The target is a BACON domain-containing protein from Flavobacteriaceae.

Target sequence: MKKAHLILLIFTAILFSCSSEKVGDWDDNIELTQKEFQFTSSENSVIIKTNKEGWWINNVSLDGEMDYEETENSDGEFLIVVDEFTVEKISSKEIYVEMKSNPTNSDRVLKIGLQNGNYFDGVSITQSAK

Starting nanobody, numbered sequentially along the chain: QVQLVESGGGLVQTGGSLRLSCAASGRTFSIKAMGWFRQAPGKEREFVSSISWSRGAKFYANSVKGRFTISRDNAKNTVYLQMNSLKAEDTAVYYCAAKDSYGIVSRRRESYDYWGQGTQVTVSS

In silico complex, binder last:
């Protein structure tokens, strides 16, 4: 009678290579519902919406010319007015934007940066040339 | 250095108006923004409004938007605060501030490099 040999079975569990998503890979804690907007050359407005709270506006620029920049949480209140536009945080989840008519022969692009902790996002509003 | 001198404070009834002025002198060529802060008794100094020097971008605290208007006269190195529909809670010492450091407009008092001595605004209840 042949004797049975004990065979060691190595079960290789498929390790999910759960790459840690910690460093530099943050979950979207803003959830902008729309990130790009197109305006005609006329006066226009929009309400920009998020699904999450706790973010702040960390910059506002028109064609790369910065009108506002903040490197730290500025909590809650935000209203900026220039001749070309108004940007107002009107609730924990809503930004009101109004742009005056574009009198120039070039498109102009308003950018609004949002931040929540280490997560960054933003919107672009392109207003067509006259 | 930059010196800031406020004027236009005083006593006014609820619903009234005042106009504050702040004139900057000295090395004013480097000013990037000017603004107003206020301090009520027992409270921290709080942001009211600011204006950028280049584009005239205006920034307002929620508590004053729709009632206060900031403006500037670059030729005179002067900023103004028109205060309408004044309320008892607007009673404070109002400070002019100027910023010549990095950044543009800021509502944090730590970002401002120069301060006036303040002007008292008292709104009678």
């Amino acid at each position: 009678m042949k004797k049975a040999h004990l065979i060691l079975l190595i079960f290789t569990a498929i390790l999910f290579s759960c790459s840690s998503e910690k460093v530099g890979d943050w979950d979207d804690n803003i959830e902008l519902t729309q990130k790009e907007f197109q305006f005609t050359s006329s006066e226009n407005s929009v309400i920009i919406k998020t699904n999450k709270e706790g973010w702040w506006i960390n910059n506002v620029s028109l064609d790369g010319e910065m009108d506002y920049e903040e490197t730290e949480n500025s909590d809650g209140e935000f209203l900026i007015v220039v001749d070309e536009f108004t940007v107002e945080k009107i609730s924990s989840k809503e930004i009101y934007v109004e742009m005056k008519s574009n009198p120039t022969n070039s498109d102009r692009v308003l950018k609004i940066g949002l931040q929540n902790g280490n997560y960054f996002d933003g919107v672009s509003i392109t207003q067509s040339a006259k | 250095q930059v010196q800031l001198v406020e004027s236009g404070g005083g006593l006014v009834q609820t619903g009234g108006s005042l106009r504050l002025s702040c004139a900057a002198s000295g090395r004013t060529f480097s000013i990037k923004a000017m603004g107003w802060f206020r301090q009520a008794p027992g409270k921290e100094r709080e942001f009211v409004s600011s204006i950028s020097w280049s584009r005239g971008a205006k920034f307002y605290a929620n508590s004053v938007k729709g009632r206060f208007t900031i403006s500037r006269d670059n030729a005179k190195n002067t900023v103004y605060l028109q205060m309408n529909s004044l309320k008892a809670e607007d009673t404070a010492v109002y400070y002019c501030a100027a910023k010549d450091s990095y950044g543009i407009v800021s509502r944090r008092r730590e970002s401002y490099d120069y301060w006036g001595q303040g002007t008292q605004v008292t709104v009678s209840s």

All structures and binding effects described here are computed predictions, not measurements.

## Variant 1: F59W

The binder's Phe59, in CDR2, rests against target Tyr68, Phe78, Leu79 and Ile80. For F59W, we'd expect weaker binding than for the starting design, which remains the incumbent. The variant cannot be placed reliably on the target, perhaps because tryptophan is too large for this hydrophobic patch.

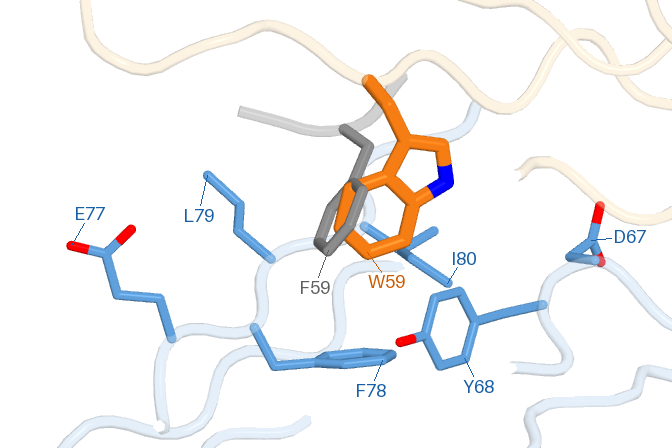
F59W near target Tyr68, Phe78, Leu79 and Ile80, with the old side chain gray, the new one orange and target residues blue. Throughout, dashed lines are the polar contacts of just the one model drawn; the text counts only contacts that most of the models share.

## Variant 2: K58R

Next door, binder Lys58 forms a backbone-to-backbone hydrogen bond with target Val81. If K58R is made, the binder is predicted to bind far better, and this variant becomes the incumbent.

Arg58 keeps the hydrogen bond and also lies against Val81, although binder Arg108 loses its salt bridge to target Glu70. Arginine may help by covering more of the target's strand while keeping a positive charge near an acidic surface.

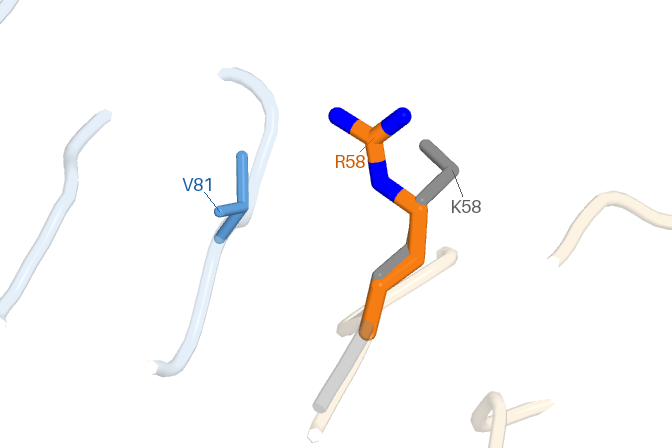
K58R beside target Val81.

## Variant 3: G56K

Binder Gly56, also in CDR2, only grazes target Val81. G56K is predicted to bind far worse than the incumbent and is dropped. No dependable binding geometry emerges. Positive charge evidently does not help everywhere, and the loop may need glycine's small size or backbone freedom.

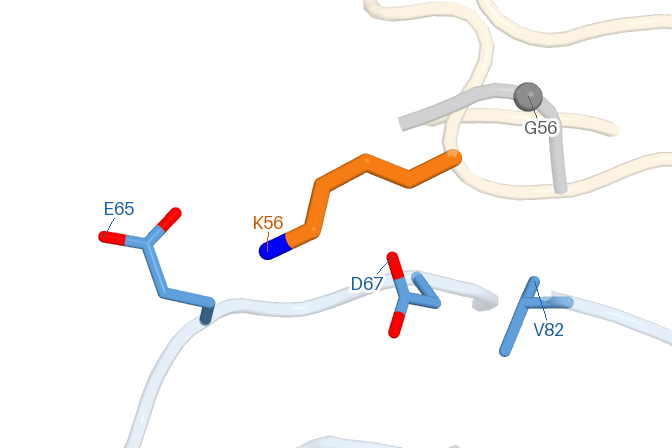
G56K with target Glu65, Asp67 and Val82.

## Variant 4: R58S

Binder Arg58 holds target Val81 through a backbone hydrogen bond and close contact. With R58S, the modelled grip is far weaker, so arginine stays.

Ser58 merely brushes target Leu79. Binder Phe59 and Tyr60 lose their contacts with Leu79, including Tyr60's backbone hydrogen bond, while binder Arg108 gains contact with target Glu72. The long side chain seems to help keep this stretch of backbone seated.

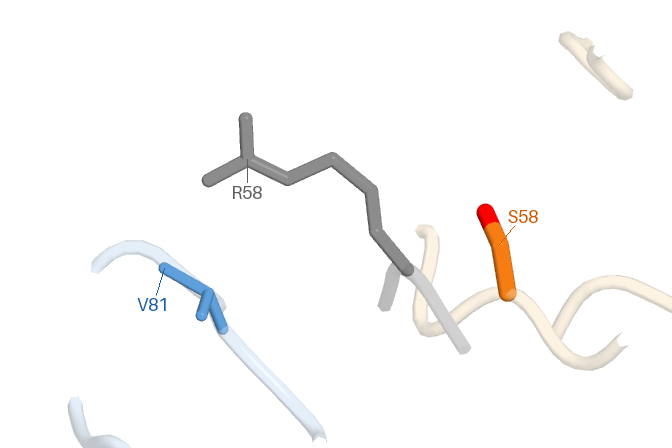
R58S beside target Val81.

## Variant 5: R55L

The binder's Arg55, in CDR2, lies against target Glu65 and Asp67 and forms salt bridges with both and with Glu84. Following R55L, predicted affinity falls sharply, and the incumbent stands. The complex becomes uncertain, plausibly because leucine offers these carboxylates neither charge nor hydrogen bonds.

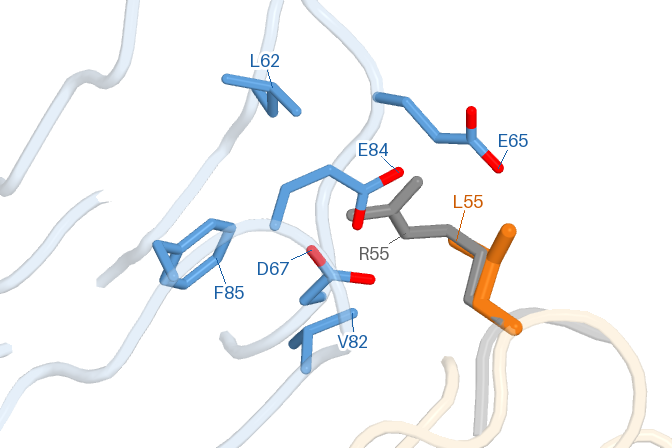
R55L, overlaid on the earlier design's pose, with target Glu65, Asp67 and Glu84.

## Variant 6: G56L

This mutation puts a hydrophobic side chain on binder Gly56, which skims target Val81. Computed for G56L: weaker binding, so glycine is retained.

Leu56 still hardly reaches Val81. Meanwhile, binder Ala57 loses contact with target Asp67, binder Arg58 no longer lies against Val81, and binder Arg107 leaves target Ser74. As with lysine, adding a side chain here may disturb the loop for little return.

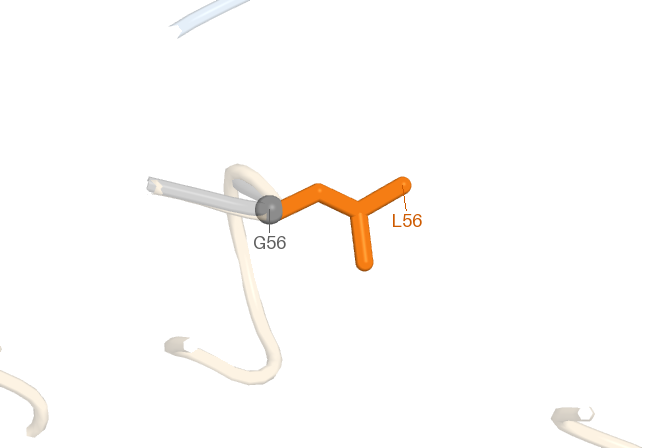
G56L, with no target residue close enough to be drawn.

## Variant 7: R55Y

Tyrosine replaces binder Arg55, the partner of target Glu65, Asp67 and Glu84. For R55Y, we'd expect much weaker binding than the incumbent's, and it is discarded. Its position on the target is unresolved. Tyrosine can donate a hydrogen bond, but that is probably a poor substitute for a positive charge among acids.

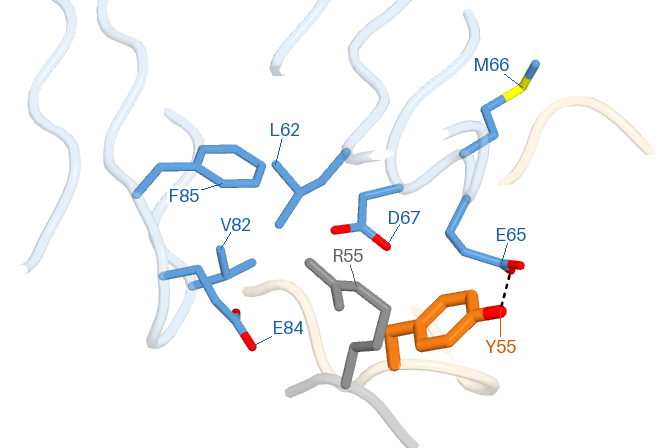
R55Y with target Glu65, Asp67 and Glu84.

## Variant 8: R58F

An aromatic ring replaces binder Arg58, which lies along target Val81. If R58F is made, the binder is predicted to bind far worse, so the incumbent is kept. No reliable complex is found. Phenylalanine might seem a natural partner for valine, but hydrophobic bulk apparently cannot replace a flexible, charged chain here.

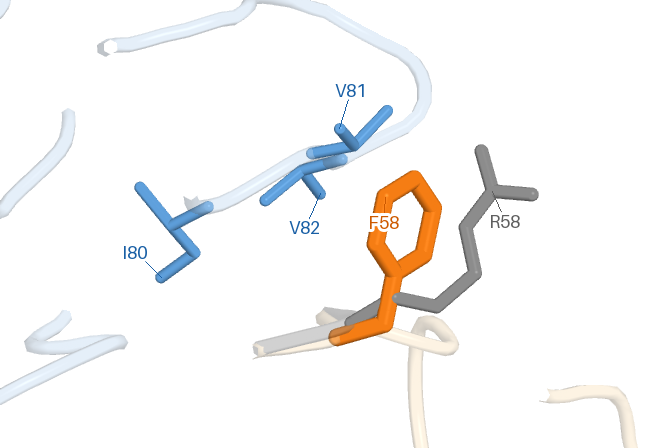
R58F, overlaid on the earlier design's pose, with target Ile80, Val81 and Val82.

## Variant 9: F59L

In the incumbent, binder Phe59 touches target Tyr68, Phe78 and Leu79. F59L is predicted to bind better and becomes the incumbent, carrying Arg58 with it.

Leu59 keeps Tyr68 and Phe78 but gives up Leu79, and binder Lys65 loses a salt bridge to target Glu77. These contacts do not explain the gain. Taken with the tryptophan result, it suggests that a smaller hydrophobic side chain fits more comfortably.

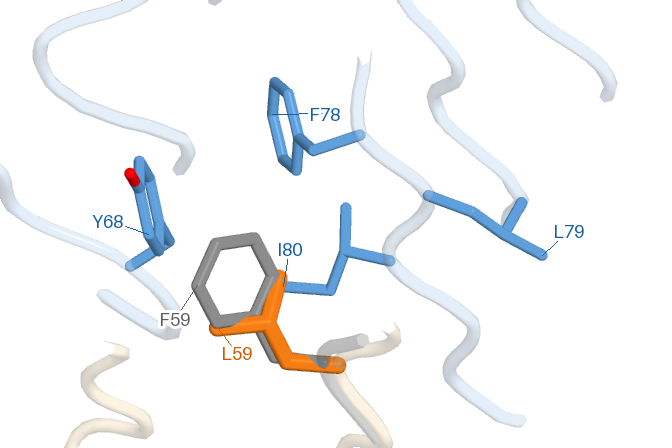
F59L with target Tyr68, Phe78, Leu79 and Ile80.

## Variant 10: R108Y

The binder's Arg108, in CDR3, touches target Glu70 and forms a salt bridge with Glu72. With R108Y, the modelled grip weakens, and the mutation is not kept.

Tyr108 touches both glutamates and hydrogen-bonds to Glu70 and to the backbone of target Glu72 and Asn73. However, the salt bridge is gone, as is binder Arg107's hydrogen bond to target Tyr68. The added neutral contacts probably fail to repay those losses.

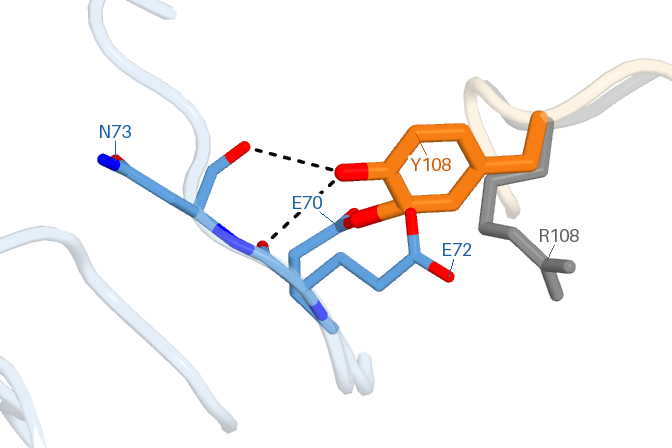
R108Y with target Glu70, Glu72 and Asn73.

## Variant 11: A57D

Binder Ala57, in CDR2, sits against target Asp67. Following A57D, predicted affinity drops steeply, so alanine stays. The variant has no trustworthy placement. The likely cause is repulsion from setting a new carboxylate beside Asp67, though the extra size may also matter.

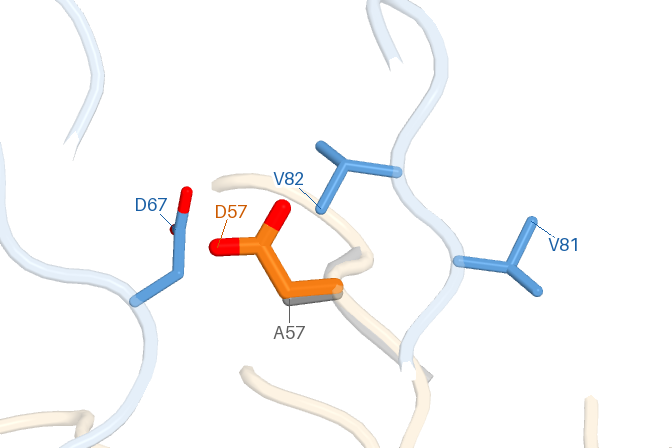
A57D, overlaid on the earlier design's pose, with target Asp67, Val81 and Val82.

## Variant 12: R58Y

Here tyrosine replaces binder Arg58 at its contact with target Val81. Computed for R58Y: far weaker binding, leaving the incumbent in place. The binding mode is uncertain, as it is with phenylalanine. Adding a hydroxyl does not seem to make a neutral ring acceptable.

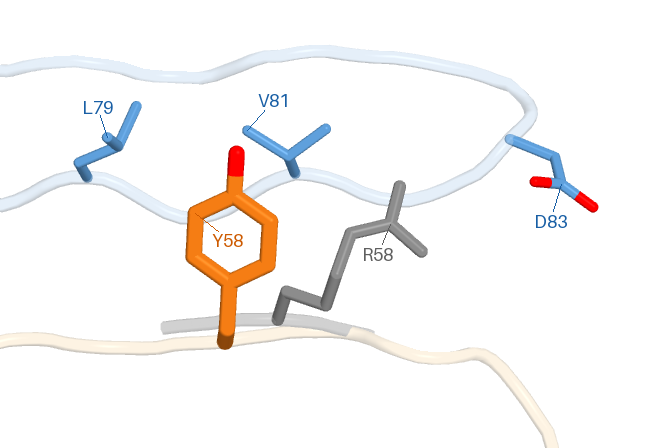
R58Y with target Leu79, Val81 and Asp83.

## Variant 13: R58T

Binder Arg58, with its backbone hydrogen bond to target Val81, is changed to threonine. For R58T, we'd expect much weaker binding than the incumbent's, and it is set aside. No well-defined complex results. Although threonine generally suits strands, it lacks the length and charge that lysine and arginine share, and these may matter more.

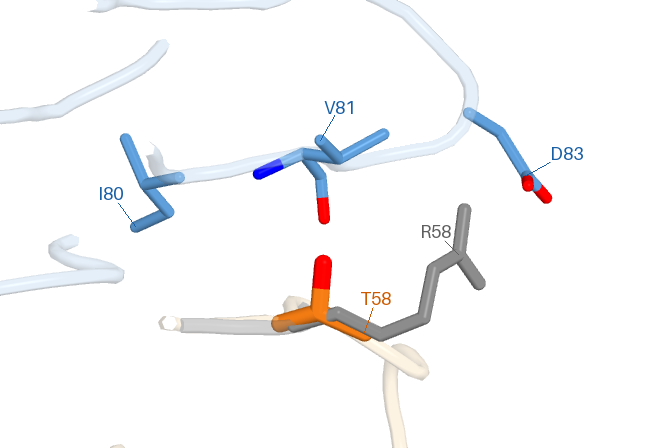
R58T, overlaid on the earlier design's pose, with target Ile80, Val81 and Asp83.

## Variant 14: R107Y

The binder's Arg107, in CDR3, hydrogen-bonds to target Tyr68 but forms no salt bridge. If R107Y is made, the binder is predicted to bind better, and this variant becomes the incumbent.

Tyr107 nestles against target Tyr68, Ser74 and Phe78 and hydrogen-bonds to the backbone of Leu79. Binder Ala57 gains contact with target Ile80, and the backbone of binder Asn62 gains a hydrogen bond to target Glu77. In exchange, binder Leu59 leaves Phe78, and binder Val105 loses a backbone hydrogen bond to target Asp67. Tyrosine likely suits the site by joining its aromatic neighbours while anchoring its hydroxyl.

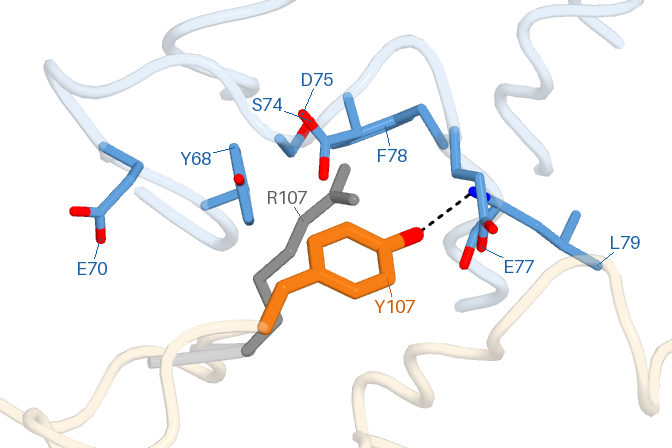
R107Y with target Tyr68, Ser74, Phe78 and Leu79.

## Variant 15: R55N

Asparagine replaces binder Arg55, which still bridges target Glu65, Asp67 and Glu84. R55N is predicted to bind far worse and is dropped.

Asn55 manages a hydrogen bond to Asp67, but the salt bridges vanish. Binder Ala57 loses contact with Asp67, while binder Ser106 gains a hydrogen bond to target Glu70. With leucine, tyrosine and asparagine all faring badly, arginine's charge and reach are probably what counts.

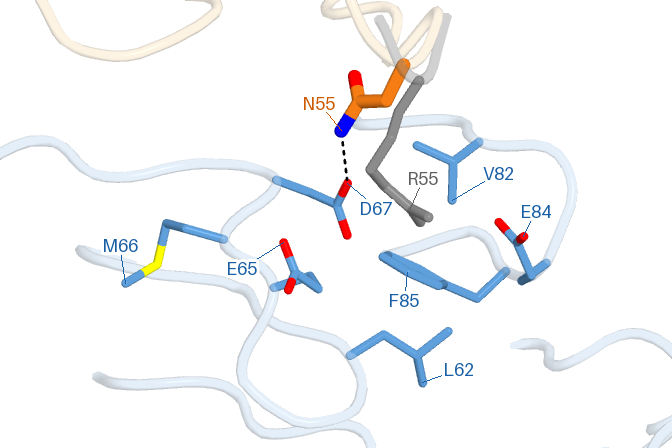
R55N with target Glu65, Asp67 and Glu84.

## The final design

The best design carries K58R, F59L and R107Y. It is predicted to bind far better than the starting nanobody, with a confidently modelled interface.

Final sequence: QVQLVESGGGLVQTGGSLRLSCAASGRTFSIKAMGWFRQAPGKEREFVSSISWSRGARLYANSVKGRFTISRDNAKNTVYLQMNSLKAEDTAVYYCAAKDSYGIVSYRRESYDYWGQGTQVTVSS

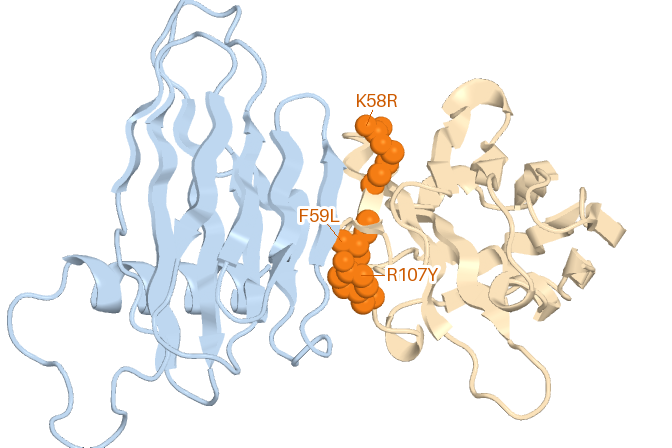
The whole final complex, with the target pale blue, the binder pale orange and the side chains that differ from the start as orange spheres.

## What this target wants

The predictions favor positive charge where it meets the target's acids: binder Arg55 against Glu65, Asp67 and Glu84, and binder Arg108 against Glu70 and Glu72. They also favor arginine at binder position 58, where Arg58 and Tyr60 pair their backbones with target Val81 and Leu79.

Around target Tyr68, Phe78 and Ile80, the preference is for well-fitted hydrophobic surface, with leucine at binder position 59 and tyrosine at 107. Binder Asn62, Lys65 and Ile104 also contact the target, but no variant tests them.

The predictions argue against neutral replacements at binder positions 55, 58 and 108, tryptophan at 59, large side chains in place of Gly56, and an acid in place of Ala57. Extra contacts alone are a poor guide, since Tyr108 adds them and is predicted to bind worse, while Leu59 sheds contact and is predicted to bind better.